The target was the bacterial Protein Smg homolog.

Target sequence: MYQRVMAIIGIISDYLADEIDLFEQEEEIVDDLVSLGFDFPEIETAFGWIANLSQGKELNLNLLDLEPESDFQRHFSFEERQLLSTEARSWLSKLRQMDIVDQVAVEDIFDQAMVLAGMNMIGLEDIKVIATMVIVVGRLDPTVRERFLDFLDNDQEIVFH

Starting binder sequence: MSEDDLDDEMQTLMIKLIIEILLLFADDDDDDDDVKEDKRFLRRLFRAVAVLMVRFEDHPDDEEVREEVREELEELWEEFEEFVERVRRRNR

The two are predicted to dock like this:
């Protein structure tokens, strides 16, 4: 189930790369995804997650669950943060340690990963895709985007047969 | 390789394709015909992998489906490797 949502995000990312307004072409994209065999619930999950990225961070749990006067600062408990695999946490730390992204961006990636995965364990491969979507689609500083993509390109191993 | 690696190989190819698509997203030159062709190729390839994933997950115990997925995935891997080689030649 979670992997199907990730595949949908991959397909939608191609439309976003062409600067297509997801809301103007939603019916065409949904029809496309249904033709590939995806169900409406997982399609809605993917669209909801991506739409909130495009709104520039208002997707995090502060806006979804809480009133401003309550001023809740705890959106993910320590236990919920343990849903990242050791490899995924290590990779996120590497982004910070090498100054690829700042601490705010790392926290955004973590928050969006928690929203997308729910109760599922988030692996190394998953966190790489989630981070890329947050950095590229979330409309962060173009300089940060370029630096991140250069890092990602150098970090990838190419498997030849 | 064992059948246990089939799922891993599908996920790995998906990740590599998503990353290549997103790298093209950062390209500011929309007039480039090579960029347009690369986007079309990657879109087709990723969608083919997605279809295989859906079929594989919908039929977890079907040996015939598993064999079909393996054969098709190997072809998709070859296409991806040819794409990577083509792009690297272009950049030199």
């Amino acid at each position: 189930m979670y992997q199907r949502v990730m595949a949908i995000i991959g397909i939608i990312s191609d439309y976003l790369a062409d600067e297509i307004d997801l809301f103007e072409q939603e019916e065409e994209i949904v029809d496309d995804l249904v033709s590939l065999g995806f169900d409406f619930p997982e399609i809605e999950t993917a669209f909801g997650w991506i739409a909130n990225l495009s709104q520039g961070k208002e997707l995090n749990l502060n806006l979804l669950d809480l009133e401003p006067e309550s001023d809740f600062q705890r959106h993910f408990s320590f236990e919920e943060r343990q849903l990242l695999s050791t490899e995924a946490r290590s990779w996120l730390s590497k982004l910070r340690q090498m100054d690829i992204v700042d601490q705010v961006a790392v926290e955004d990636i973590f928050d969006q990963a928690m929203v997308l995965a729910g109760m599922n364990m988030i692996g190394l491969e998953d966190i790489k895709v989630i981070a890329t979507m947050v950095i590229v689609v979330g409309r962060l500083d173009p300089t940060v985007r370029e630096r991140f993509l250069d890092f990602l390109d150098n970090d990838q191993e190419i498997v030849f047969h | 390789m064992s059948e246990d690696d089939l799922d891993d190989e599908m996920q790995t190819l998906m990740i590599k394709l998503i990353i290549e698509i997103l790298l093209l997203f950062a390209d500011d030159d929309d007039d480039d015909d090579d960029v347009k062709e690369d986007k079309r190729f990657l879109r087709r390839l990723f969608r083919a992998v997605a279809v295989l994933m859906v079929r594989f997950e919908d039929h977890p115990d079907d040996e015939e489906v598993r064999e079909e997925v393996r054969e098709e995935l190997e072809e998709l891997w070859e296409e991806f490797e040819e794409f990577v080689e083509r792009v690297r030649r272009r950049n030199r």

All structures and binding effects described here were predicted from computer models of the interface, and none was measured.

In trial 1, the V51->S + V54->Q + R88->F variant was predicted to lose affinity for the target. Two valines in the binder's second helix became polar, and a charged residue in its third helix became aromatic. Neither the starting binder nor the variant could be placed reliably on the target, so no contacts explained the loss. The starting design remained the parent sequence, the best so far and the basis for the next trial.

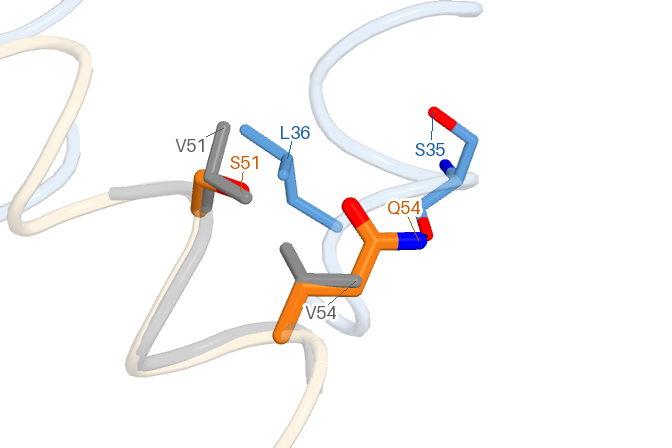
V54->Q and V51->S near target S35 and L36, with the old binder laid onto the new pose, old side chains in gray, new ones in orange and target residues in blue. Only one of the repeated predictions is pictured each time, with dashes for its possible hydrogen bonds; the description keeps to bonds found in a majority of the models.

Trial 2 tested I19->F + L22->I, and the predicted verdict was detrimental. Both replacements kept the binder's first helix hydrophobic but altered its shape, adding a ring at 19 and moving the branch closer to the backbone at 22. The binding arrangement stayed uncertain, and the pair was dropped.

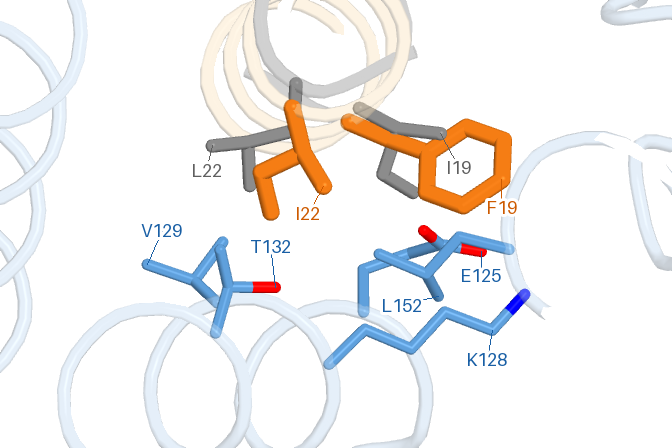
I19->F and L22->I with target E125, K128, V129, T132 and L152, the old binder laid onto the new pose.

Trial 3 examined T12->G + I21->A, which diminished predicted binding. Both shortened side chains in the first helix. Glycine tends to destabilize helices, and alanine offers less surface to bury than isoleucine, but without a dependable model of the complex these were only possible reasons.

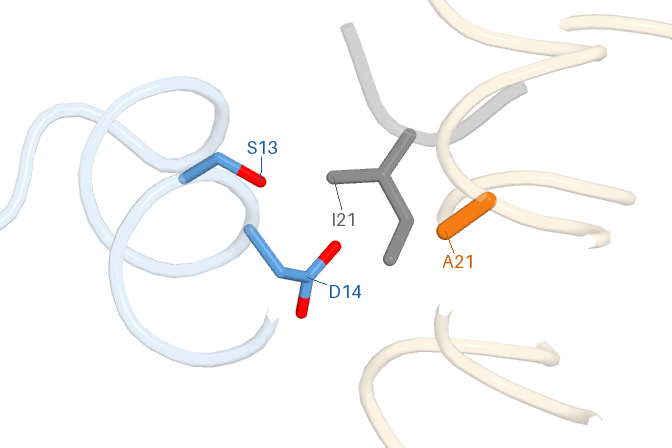
I21->A beside target S13 and D14.

In trial 4, I18->V + L22->V + R43->K yielded a binder expected to grip the target less firmly than the parent sequence. Each valine removed a carbon from the first helix, while lysine kept the positive charge in the second. Even these conservative replacements fared worse, and again there was no trustworthy interface to show why.

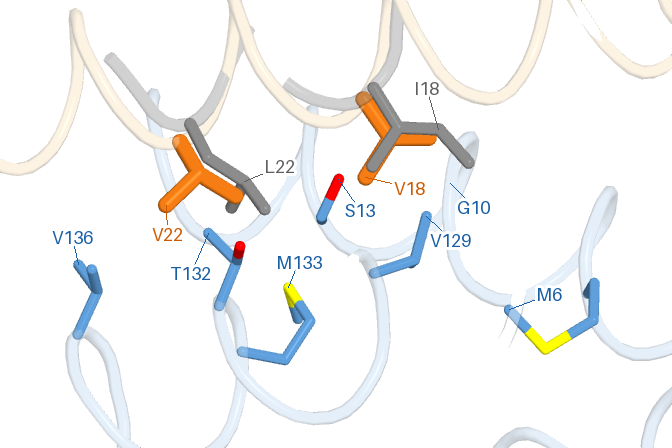
L22->V and I18->V among target M6, G10, S13, V129, T132, M133 and V136.

Trial 5 put Q11->L + M14->W + I18->V on the binder, and predicted binding went down. The first helix became more hydrophobic at 11, much bulkier at 14 and a little smaller at 18. The added nonpolar surface did not settle the binder into a definite position, and the parent sequence was kept.

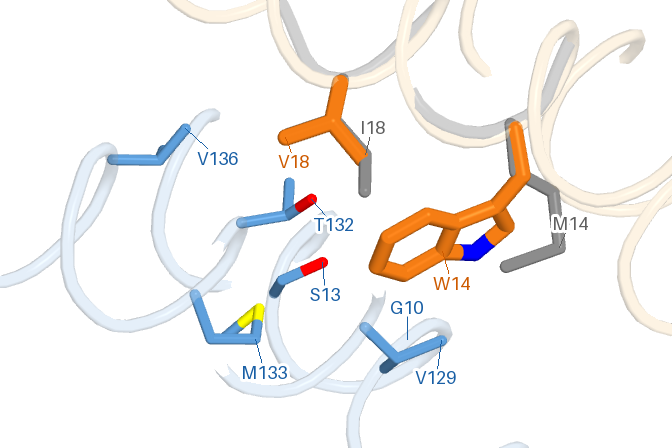
I18->V and M14->W with target G10, S13, V129, T132, M133 and V136, the old binder laid onto the new pose.

In trial 6, the I19->L + E81->D variant was predicted to gain a great deal of affinity, and it became the parent sequence. The binder now had a well-defined position on the target. Its L19, in the first helix, lightly brushed target K128, V129, T132, L152 and Q156, while its D81, in the third helix, grazed target H161.

Leucine branches farther from the backbone than isoleucine and favors helices more, so it may have seated the first helix better. However, such light contacts did not account for so large a gain, and the credit could not be divided between the two replacements.

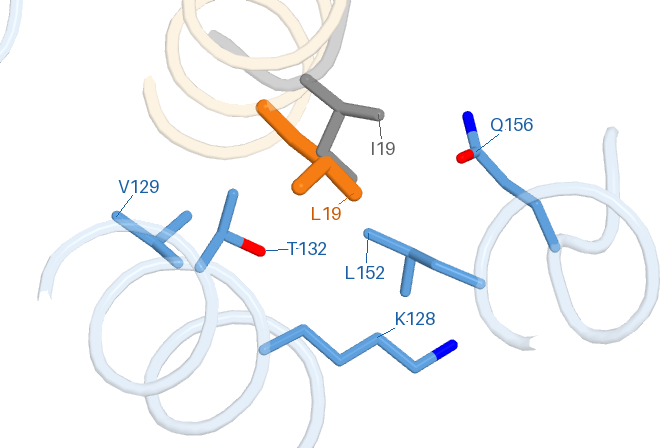
I19->L amid target K128, V129, T132, L152 and Q156.

Trial 7 tested L23->S + R88->M, and the verdict on predicted binding was strongly detrimental. Binder L23, in the first helix, had rested against target L152, whereas serine only skimmed target D153. Position 88 had no consistent partner before or after. Elsewhere, binder I15 shifted from target M6 to V129, and binder I21 met target D14. Losing a leucine-to-leucine contact was the likelier cause, since a small hydroxyl-bearing side chain covers a nonpolar patch poorly.

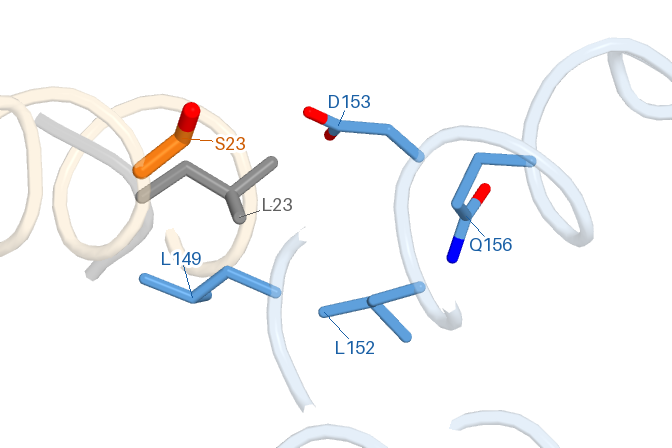
L23->S near target L149, L152, D153 and Q156.

Trial 8 examined M14->I + L19->I + D30->E, and modelled binding was diminished. Binder M14 had lain against target Q3 and A7, but the shorter, stiffer isoleucine made no lasting contact. I19 leaned on target L152 in place of leucine's broader, lighter touch. In the binder's loop, E30 stayed close to the negatively charged target E19, as D30 had.

Binder I15 again moved from target M6 to V129, and binder A26 left target L149. Binder V54 and D58 both reached target R4, the latter through a salt bridge. These gains apparently did not make up for the disturbance along the first helix.

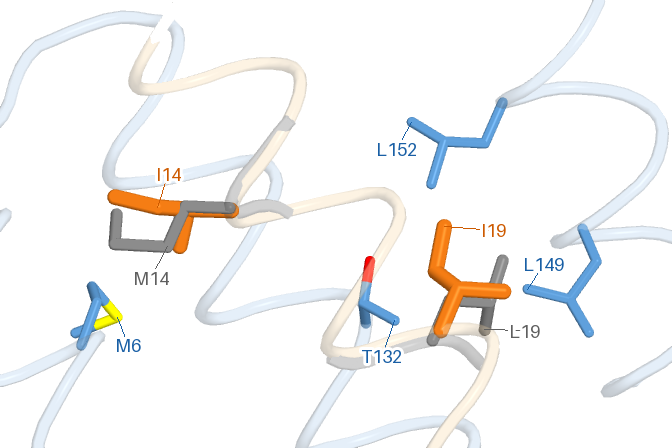
L19->I and M14->I with target M6, T132, L149 and L152, the old binder laid onto the new pose.

In trial 9, A26->I + R47->H yielded a binder predicted to hold the target far less firmly, with no reliable placement. Binder A26, in the first helix, had nestled against target V136 and L149, where isoleucine may have been too large. Binder R47, in the second helix, had formed a salt bridge with target D32, which the shorter, mostly neutral histidine would struggle to keep. Either replacement could have done the damage.

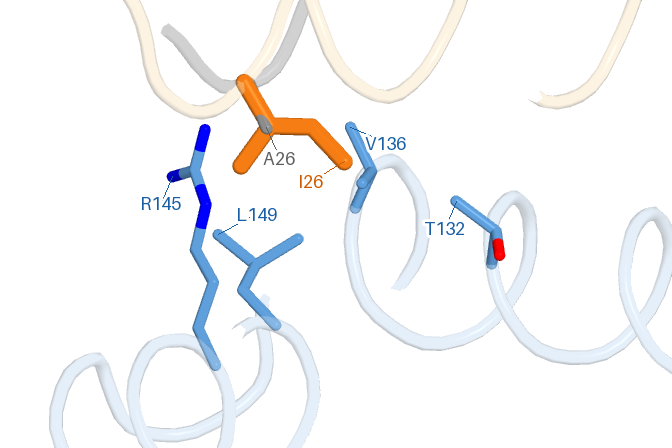
A26->I beside target T132, V136, R145 and L149.

Trial 10 put L19->Y + F25->Q + A50->S on the binder, and predicted binding fell sharply. Binder F25, in the first helix, had covered target L16, A17 and V136, a nonpolar patch poorly suited to glutamine. Tyrosine brought a large ring into the site that L19 had lightly touched, and serine added a hydroxyl where binder A50 had grazed target I11 and F38. The variant had no dependable binding arrangement, so these explanations could not be separated.

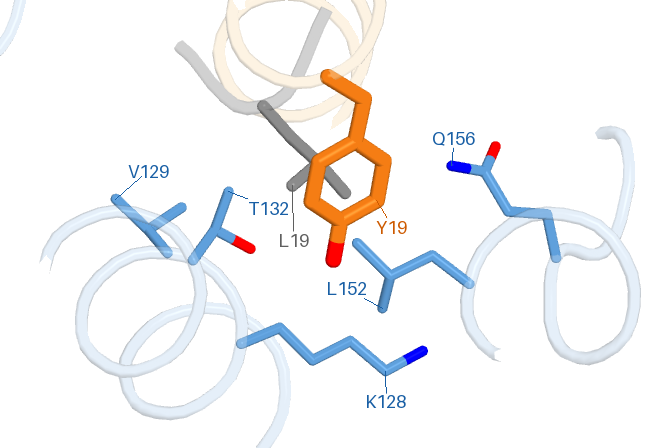
L19->Y among target K128, V129, T132, L152 and Q156.

In trial 11, the K16->V + M53->A + R88->Y variant was predicted to lose much of its affinity, and its position on the target became uncertain. Binder M53, in the second helix, had spanned target R4, A7 and F38, a reach that alanine lacks. Binder K16 had just touched target E125, and valine removed that favorable charge. R88 had no stable partner, so the replacements at 16 and 53 were the more obvious suspects.

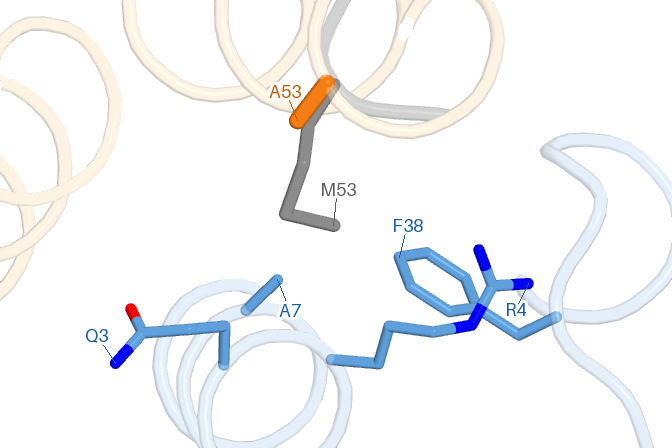
M53->A with target Q3, R4, A7 and F38, the variant laid onto the earlier design's pose.

Trial 12 tested I21->N + V54->E, with a predicted verdict of heavily detrimental. Binder I21 had sat against target S13, and binder V54 against the target loop at G37 and F38. Both became polar, and the model no longer placed the binder reliably. Burying an amide or a carboxylate is costly without a partner to replace the water it sheds, which may have been the problem here.

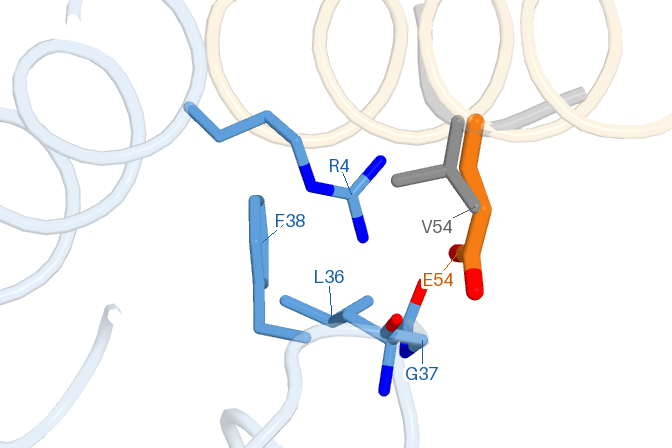
V54->E near target R4, L36, G37 and F38, the variant laid onto the earlier design's pose.

Trial 13 examined F25->G + R88->N, which weakened predicted binding. Glycine gave up the ring's hold on target L16, A17 and V136, leaving only a faint touch on A17. Binder A26 also lost target L149. In exchange, binder N88 reached target I158, binder L23 met target D153, and binder D30 moved away from target E19. The net loss was consistent with position 25 needing a large hydrophobic side chain, as trial 10 had suggested.

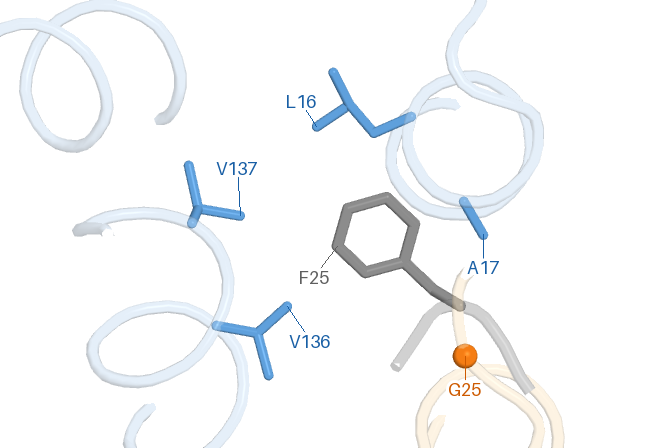
F25->G opposite target L16, A17, V136 and V137.

In trial 14, I15->L + D30->S + E57->D yielded a binder expected to grip the target more firmly, and it became the parent sequence. In the first helix, I15 had contacted target M6 and E125, whereas L15 lay along target E125, D126 and V129. Binder M14 took up the contact with M6, and binder Q11 gained a hydrogen bond to target D126.

S30 made no lasting contact, but it removed a negative charge that had sat near target E19. In the second helix, D57 kept the salt bridge to target R4 while giving up glutamate's extra packing against it. A better-seated first helix and less repulsion were both plausible sources of the gain.

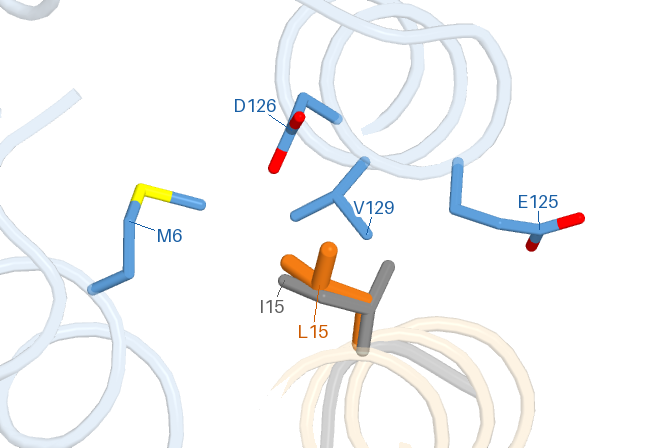
I15->L with target M6, E125, D126 and V129.

Trial 15 put K16->R + R47->K on the binder, and computed binding went down. In the current parent sequence, K16 lay against target E125 and formed a salt bridge with it, while R47 paired with target D32. Both bridges disappeared: R16 only skimmed target E125 and Q156, and K47 only skimmed D32. A new contact between binder L23 and target L149 did not compensate. Arginine and lysine share a charge but differ in reach and hydrogen-bonding geometry, which appeared to matter here.

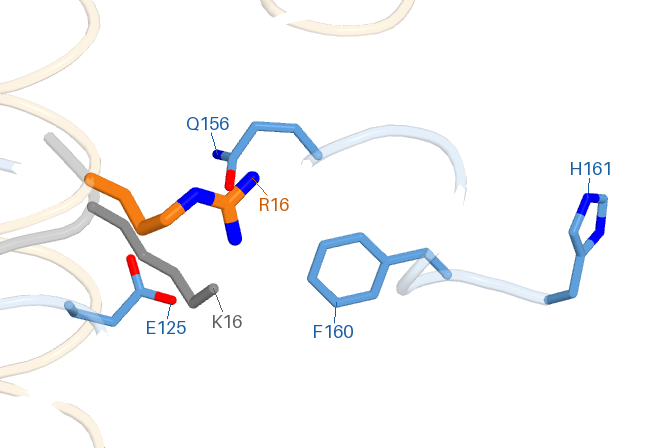
K16->R near target E125, Q156, F160 and H161.

In trial 16, the E20->Y + M53->L variant was predicted to gain affinity, and both replacements were kept. Binder E20, in the first helix, had lacked a consistent partner, whereas tyrosine settled against I158 and F160 in the target's C-terminal tail. Binder L23 and L24 also met F160, forming a hydrophobic cluster, although binder R88 lost a contact with I158.

L53 kept methionine's contacts with target Q3 and R4 but lost A7, while binder M14 gained target Q3. The cluster around the tail seemed the likelier source of the gain, though tyrosine was never tested alone.

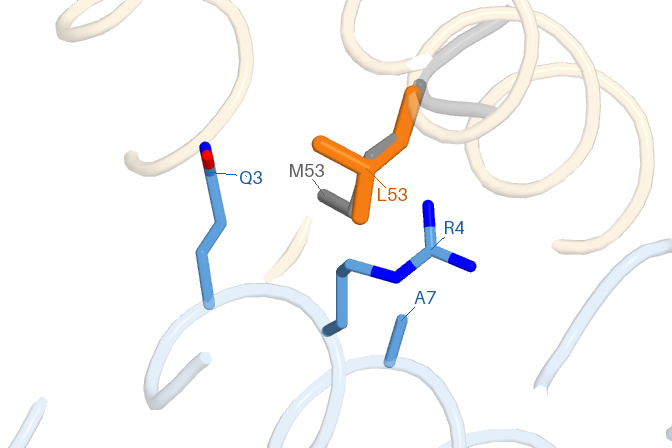
M53->L beside target Q3, R4 and A7.

That variant was the best design overall. It carried I15->L + I19->L + E20->Y + D30->S + M53->L + E57->D + E81->D, had a confidently modelled interface, and was predicted to bind far better than the starting design.

Final binder sequence: MSEDDLDDEMQTLMLKLILYILLLFADDDSDDDDVKEDKRFLRRLFRAVAVLLVRFDDHPDDEEVREEVREELEELWEEFDEFVERVRRRNR

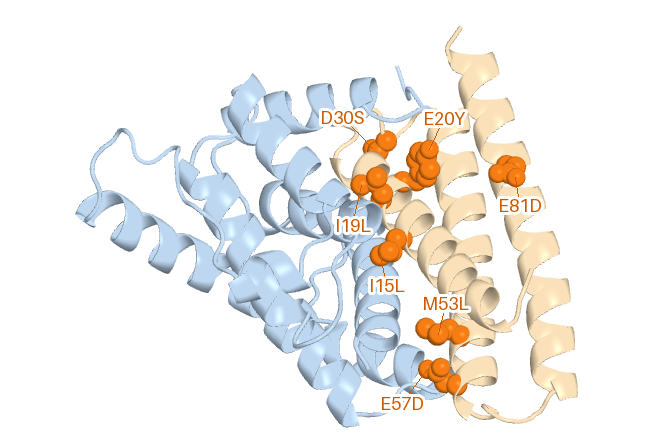
The final complex, with the target in pale blue, the binder in pale orange and the side chains that differ from the start as orange spheres.

Because replacements always came in groups, the lessons for single positions remained inferences. The predictions favored a first helix with a long hydrophobic face: binder M14 against target Q3, M6 and A7, leucines at 15 and 19 along the target helix from E125 to T132, and I18, I21 and L22 near target G10, S13, V129 and M133. Farther along, they favored a large ring at binder 25 for target L16, A17, V136 and V137, and a small residue at 26 against target L149. The target's tail suited aromatic and aliphatic partners, with binder Y20, L23, L24 and V87 gathered around F160.

On the second helix, the predictions favored nonpolar side chains at binder 46, 53 and 54, facing the target's first helix and its G37–F38 loop. Polar pairs completed the modelled interface: binder K16 with target E125, R43 with target D14 and D18, R47 with target D32, D57 with target R4, and Q11 with target Q3 and D126. The predictions argued against shrinking the hydrophobic anchors or making them polar, adding bulk at binder 19 or 26, leaving an acidic residue near target E19, and treating lysine and arginine as interchangeable in a salt bridge.